Designing a minibinder against the ferric uptake regulation protein

The target, the ferric uptake regulation protein from Alphaproteobacteria: MTSDVQANSKRVSNHLRVLRILRQSNGPLTAYQILNLLRKHGISGPTTVYRALDRLIESGQVHRIESLNAYVICSNPGHRSAAGFVICDRCGGVSEFFDAEVEARLRQLAEDLGFGIRAGNIEVRGKCGDCLALPRKAGAQL

The starting binder, 63 residues long: SNPEVNIYLVAEGEKRPVLQISIELQDDGNFLVQVKMKYKGYEEEMILDFEELVDWLEKFFSQ

Modelled complex:
């Protein structure tokens, strides 16, 4: 069993550990889920997770999904702020979309309300194409 | 389970949204809209229909 005496490697690379966890995930993860996966590396403090996530969000590698309180890898890291996400109510899958006109409209709204924008999200809840193709549950129909 | 659209704006210097607009299509075909705003000590929460949302937004943009 690998020893946890590698404390300086743990501290130096906490944001990289979080990034790796999210890259290996098949969907969004909450900060609690990330913390649980980090406990095997001797990390038990939620503040460490949030600081790592803040850094990854600022660098454009990770997005926060507000309606899920969860985080995902950015599918297009060339953009600083995400404009949209489609969230499947059945499977929990998240698809990112980007539209420059949507981003510009969200920026204009923030300016009209009197603040500079750091991030703007549109989060749409529905069902993905794979889940729409599935039959409805037996006995759940009226 | 009803279709829903949420708009979140996060201001510079903040970590959480300062504005949330939630639009839910209800079973009767009407929209239920919630607007939550918290910024610099100002706080407001409203429940609107879609026409009221448009009126609320026009009030800000007309100023």

The binder's first strand pairs with the target strand spanning Arg118 to Arg125. Nearby on the target lie a helix bearing Leu106, Leu109 and Leu113, a loop bearing Phe115, and a polar patch around Glu66 and Ser67. All structures and effects on binding here are computed from a model's view of the interface, not measured.

1. Binder Val5 rests against target Val124. Is V5K predicted to gain binding over the starting design? No, it loses heavily. The model finds no reliable placement for the variant, probably because a charged lysine suits this nonpolar contact poorly.

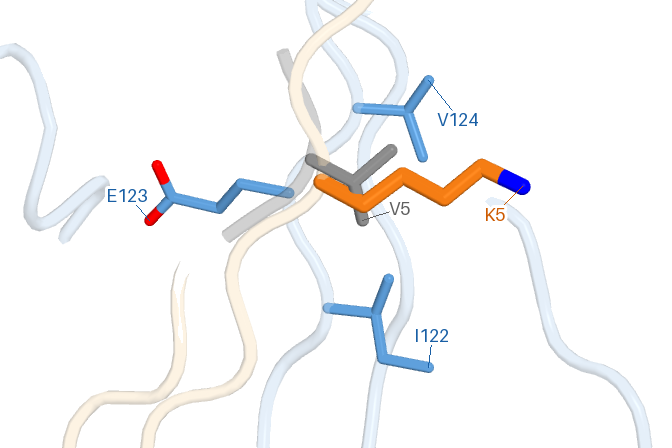
V5K, with the old side chain gray, the new one orange, and target Ile122, Glu123 and Val124 blue. Dashes in these pictures mark polar contacts in a single prediction; the description keeps to bonds found in a majority of the models.

2. In the binder, Ile7 grazes target Leu106, Asn121 and Ile122, the Glu14 backbone hydrogen-bonds to target Arg118, and Phe60 meets target Leu113. Would I7T/E14D/F60L bind better or worse than the current lead, still the starting design? Worse, by prediction. Its pose is uncertain; shrinking two hydrophobic side chains may matter, but no single swap can be blamed.

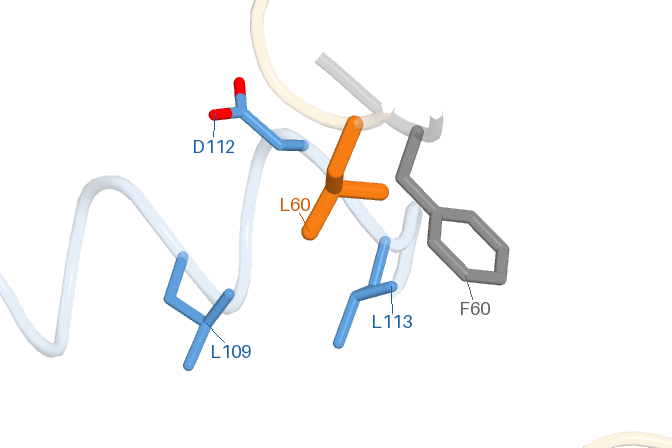
F60L beside target Leu109, Asp112 and Leu113.

3. Binder Glu4 and Tyr8 pair through their backbones with target Arg125 and Asn121, and the tyrosine covers target Glu66, Ser67, Asn121 and Glu123. Does E4D/Y8K strengthen or weaken the modelled complex? It weakens it. The backbone bonds survive and Lys8 forms a salt bridge with target Glu66, which apparently cannot make up for the ring's broad contact.

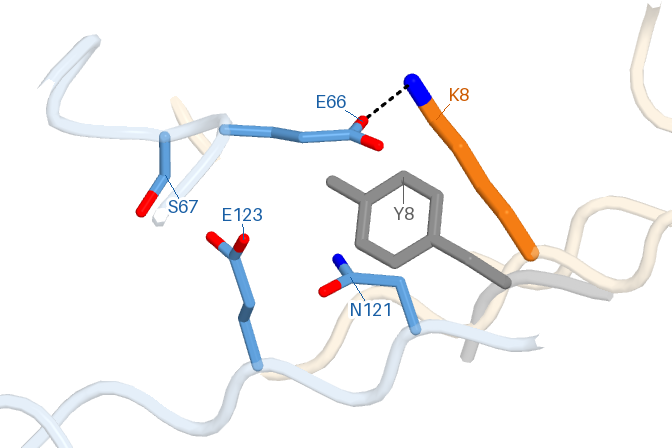
Y8K with target Glu66, Ser67, Asn121 and Glu123.

4. Binder Glu12, in a loop, shares a backbone hydrogen bond with target Gly116 and touches it and Arg118. Should E12Q count as a gain-of-binding variant? No, predicted binding is about the same, and the lead stays. Gln12 adds packing and a hydrogen bond at target Ile117, seemingly to little effect.

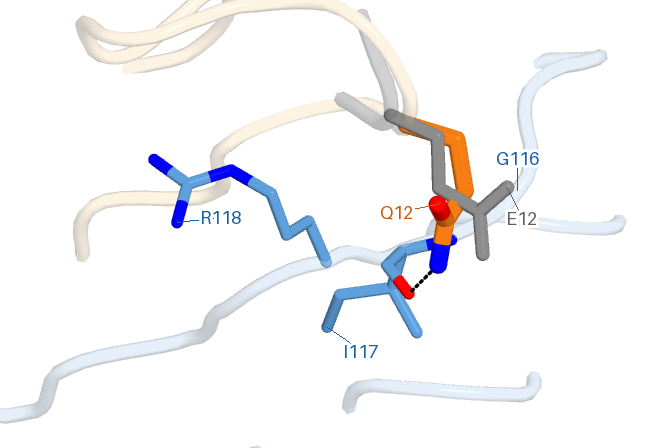
E12Q near target Gly116, Ile117 and Arg118.

5. Binder Asn6 pairs with the backbone of target Glu123, while Val10 pairs with target Arg118 and Ala119 and leans on the latter. Is N6F/V10I expected to bind better or worse than the current lead? Better, and it becomes the lead. Phe6 spreads over target Ser67, Glu123 and Arg125, whereas Ile10 repeats valine's contacts. The ring is the likelier contributor, though neither swap is tested alone.

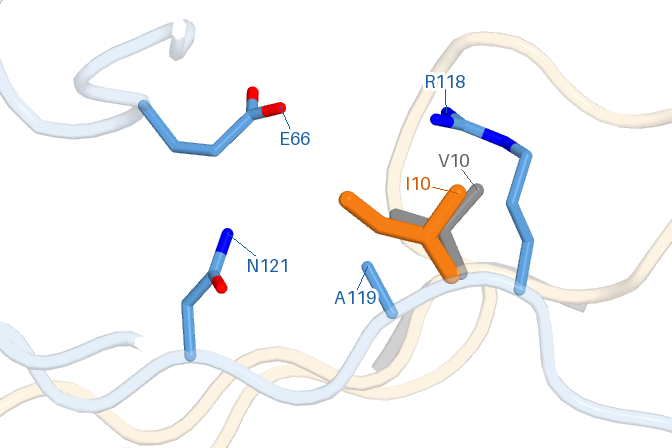
V10I with target Glu66, Arg118, Ala119 and Asn121.

6. Binder Val5 touches target Val124; in the binder's loop, the Glu14 backbone bonds to target Arg118 and Lys15 forms a salt bridge with target Asp54. Does V5M/E14M/K15R strengthen or weaken the complex? The prediction is a weaker complex. Both loop links persist, but Met5 shifts to target Ile122 and binder Arg16 loses its salt bridge with target Glu66. Methionine may fit this strand position less neatly than valine.

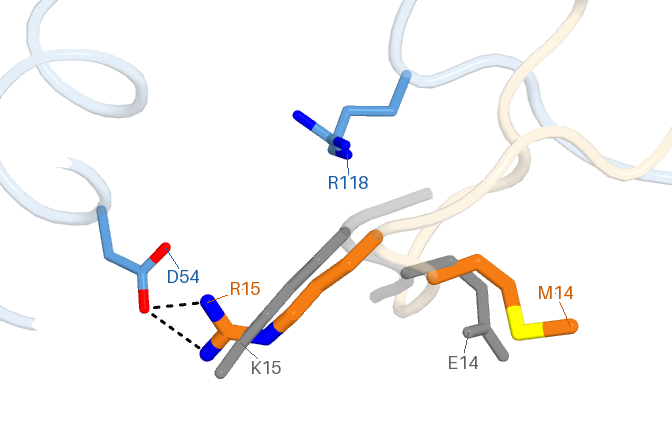
K15R and E14M with target Asp54 and Arg118.

7. Binder Phe6 covers target Ser67, Glu123 and Arg125, while Ile7 only brushes target Leu106, Asn121 and Ile122. Does F6L/I7Y gain binding? No, the predicted loss is large. No dependable pose emerges, so the cause is uncertain: leucine offers less surface than the ring, and tyrosine may be too bulky at position 7.

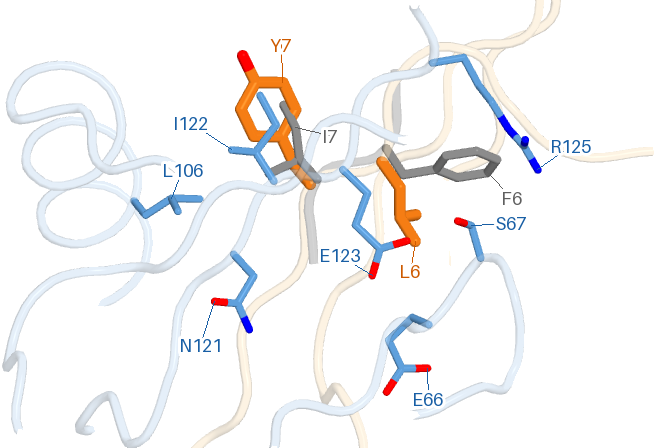
F6L and I7Y among target Ser67, Leu106, Ile122, Glu123 and Arg125.

8. Binder Glu4 and Glu12 make backbone bonds with target Arg125 and Gly116, while Tyr8 lies on target Glu66 and Glu123 and hydrogen-bonds to Ser67. Would E4M/Y8V/E12D bind better or worse than the current lead? Worse, in the model. Met4 adds packing on target Arg125 and Asp12 bonds to the backbone of target Arg118, but Val8 no longer reaches target Glu123 or Ser67. Losing the ring is again a plausible cause.

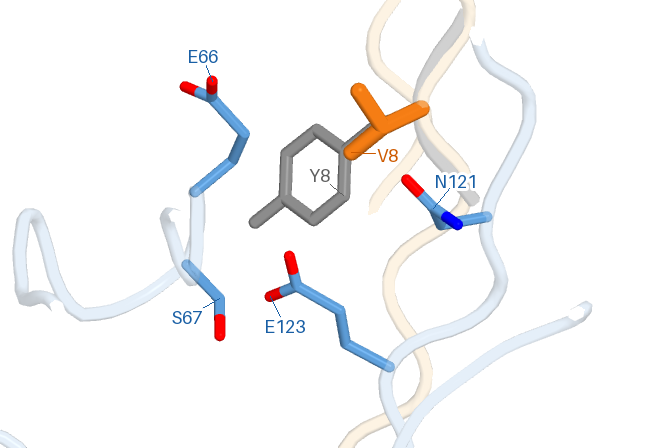
Y8V beside target Glu66, Ser67, Asn121 and Glu123.

9. Binder Pro3 skims target Arg125, Leu9 nestles against target Leu106, Leu109 and Ala110, and Leu19, on the binder's second strand, meets target Leu109. Does P3V/L9A/L19A strengthen or weaken the predicted complex? It weakens it greatly. Val3 and Ala9 make only glancing contacts, and Ala19 has no lasting one. The alanines probably leave the target's hydrophobic helix face poorly covered.

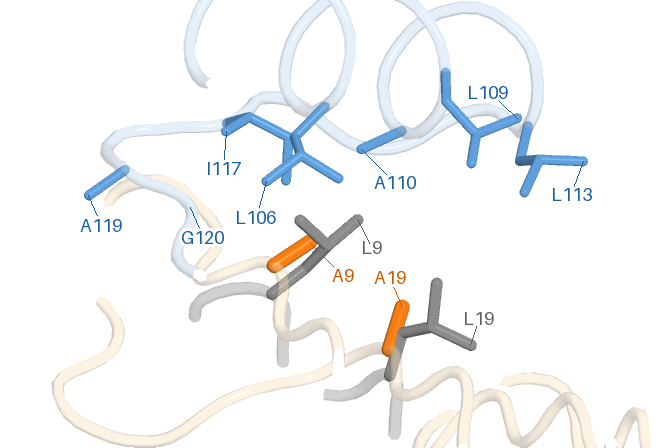
L9A and L19A facing target Leu106, Leu109, Ala110 and Leu113.

10. Binder Phe6 lies across target Ser67, Glu123 and Arg125, and Leu9 sits against the target helix. Should F6I/L9P be considered a gain-of-binding variant? No, computed binding falls sharply. The binder cannot be placed with confidence. Proline lacks a backbone NH and may distort the pairing strand, although the lost side-chain packing could also contribute.

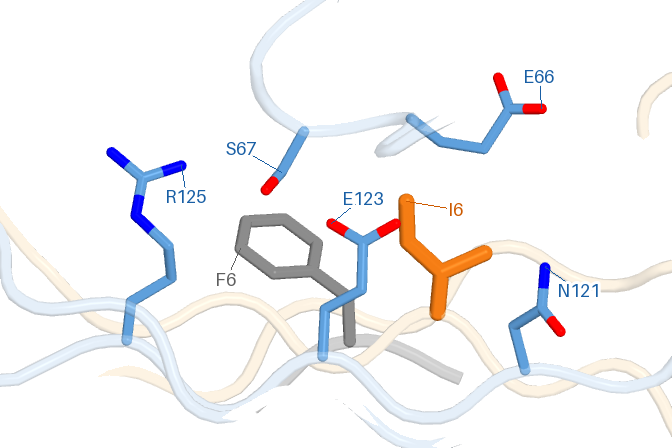
F6I, laid onto the earlier design's pose, with target Ser67, Glu123 and Arg125.

11. Binder Tyr8 contacts target Glu66, Ser67 and Glu123, while binder Leu19 and the helical Phe60 both touch target Leu109. Would Y8F/L19W/F60W bind better or worse than the current lead? It is predicted to bind better, and all three swaps carry forward. Trp19 spans target Leu109 and Leu113, Phe8 preserves the ring packing, and Trp60 stays on target Leu109. Fuller coverage of the helix may explain the gain.

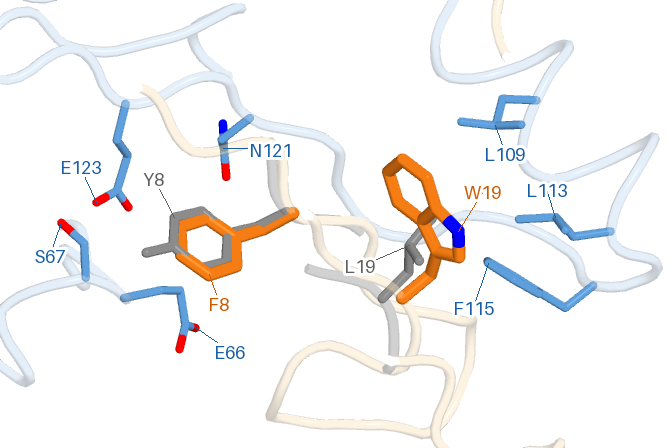
Y8F and L19W with target Glu66, Ser67, Leu109, Leu113 and Glu123.

12. Binder Glu4 now forms a salt bridge with target Arg125, Phe6 rests on target Ser67 and Glu123, and Trp60 meets target Leu109. Does E4I/F6N/W60F strengthen or weaken the modelled complex? It weakens it. Ile4 touches target Arg125 without the charge pair, Phe60 still reaches target Leu109, and Asn6 keeps only its backbone bond. The missing ring at position 6 is a reasonable suspect.

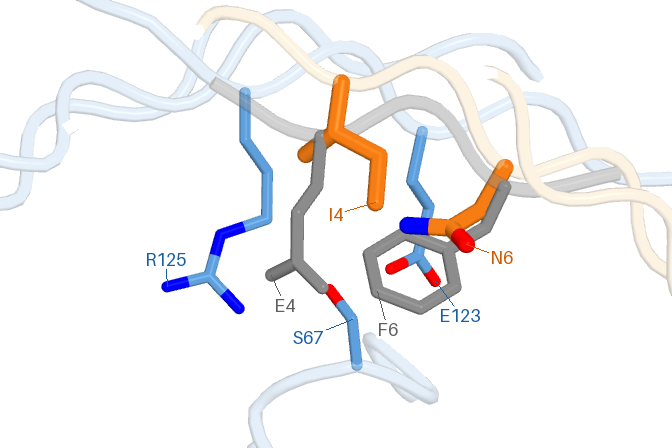
F6N and E4I beside target Ser67, Glu123 and Arg125.

13. Binder Trp19 lies against target Leu109 and Leu113. Is W19A a gain-of-binding variant? No, it brings a large predicted loss. Ala19 touches target Phe115 but neither leucine. As the only swap, it points to a need for hydrophobic bulk here.

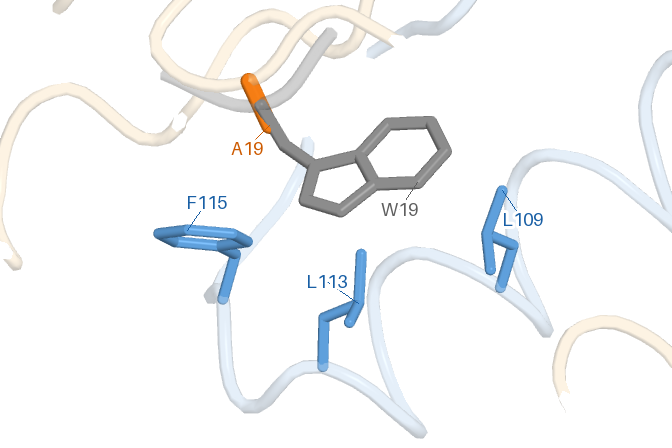
W19A with target Leu109, Leu113 and Phe115.

14. Binder Glu4 pairs its charge with target Arg125, and Leu9 fits among target Leu106, Leu109, Ala110 and Phe115. Would E4Y/L9V bind better or worse than the current lead? Far worse, by prediction. Tyr4 packs against target Arg125 without a salt bridge, and Val9 scarcely reaches the helix. Valine is hydrophobic but probably too short for this pocket.

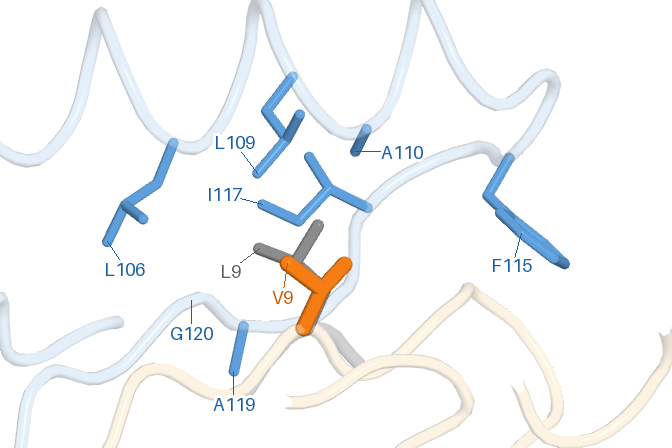
L9V among target Leu106, Leu109, Ala110 and Phe115.

15. Binder Phe6 touches target Ser67 and Glu123, Ile10 leans on target Ala119, and Trp19 covers target Leu109 and Leu113. Does F6Y/I10F/W19L strengthen or weaken the complex? It is computed to weaken it. Tyr6 packs against target Ser67 and Arg125, and Phe10 adds target Glu66 and Arg118, but Leu19 only grazes the two leucines. Thinner helix coverage may outweigh the added contacts.

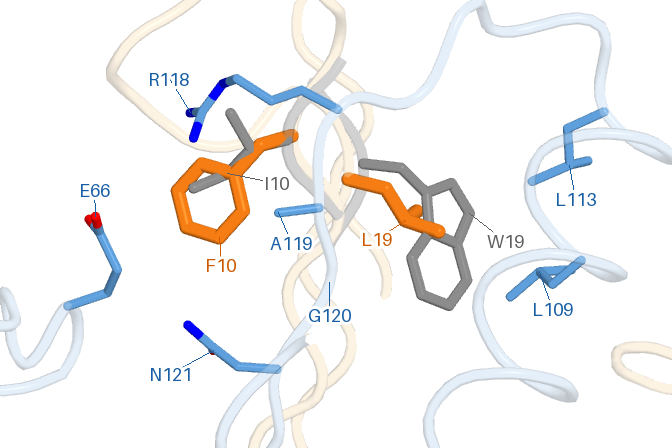
I10F and W19L with target Glu66, Leu109, Leu113, Arg118 and Ala119.

16. Binder Glu4 engages target Arg125 through a backbone bond, packing and a salt bridge. Should E4T be considered a gain-of-binding variant? Yes, it gains predicted binding and takes the lead. Thr4 keeps only the backbone bond, so the contacts do not explain the result. Threonine's preference for strands is one possible reason.

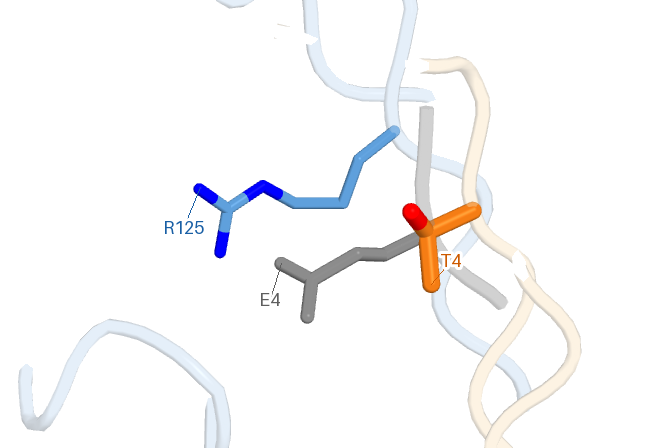
E4T beside target Arg125.

The best design overall carries E4T/N6F/Y8F/V10I/L19W/F60W. Its interface is confidently modelled, and it is predicted to bind far better than the start.

Its sequence: SNPTVFIFLIAEGEKRPVWQISIELQDDGNFLVQVKMKYKGYEEEMILDFEELVDWLEKWFSQ

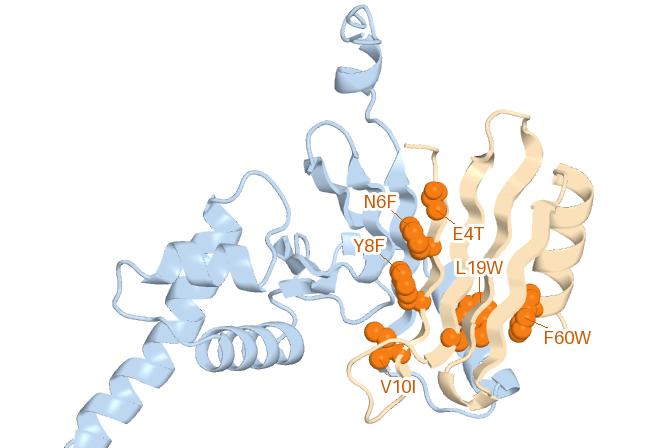
The final complex, with the target pale blue, the binder pale orange and side chains that differ from the start as orange spheres.

Against this target, the predictions favor a binder strand whose positions 4, 6, 8 and 10 pair with the target backbone from Arg125 to Arg118. They prefer threonine to glutamate at 4, and the best design has compact, branched hydrophobic residues at 5, 7 and 10. Phenylalanine at 6 and an aromatic ring at 8 appear to suit the surface around target Ser67 and Glu123, though that evidence comes from combined swaps.

On the target's hydrophobic helix, the predictions favor binder Leu9 and Trp19, side chains large enough to reach its leucines. They argue against shortening either, and against lysine at 5, and they cast suspicion on tyrosine at 7 and proline within the strand. An extra salt bridge or hydrogen bond is no assurance of better predicted binding, especially when packing is lost with it.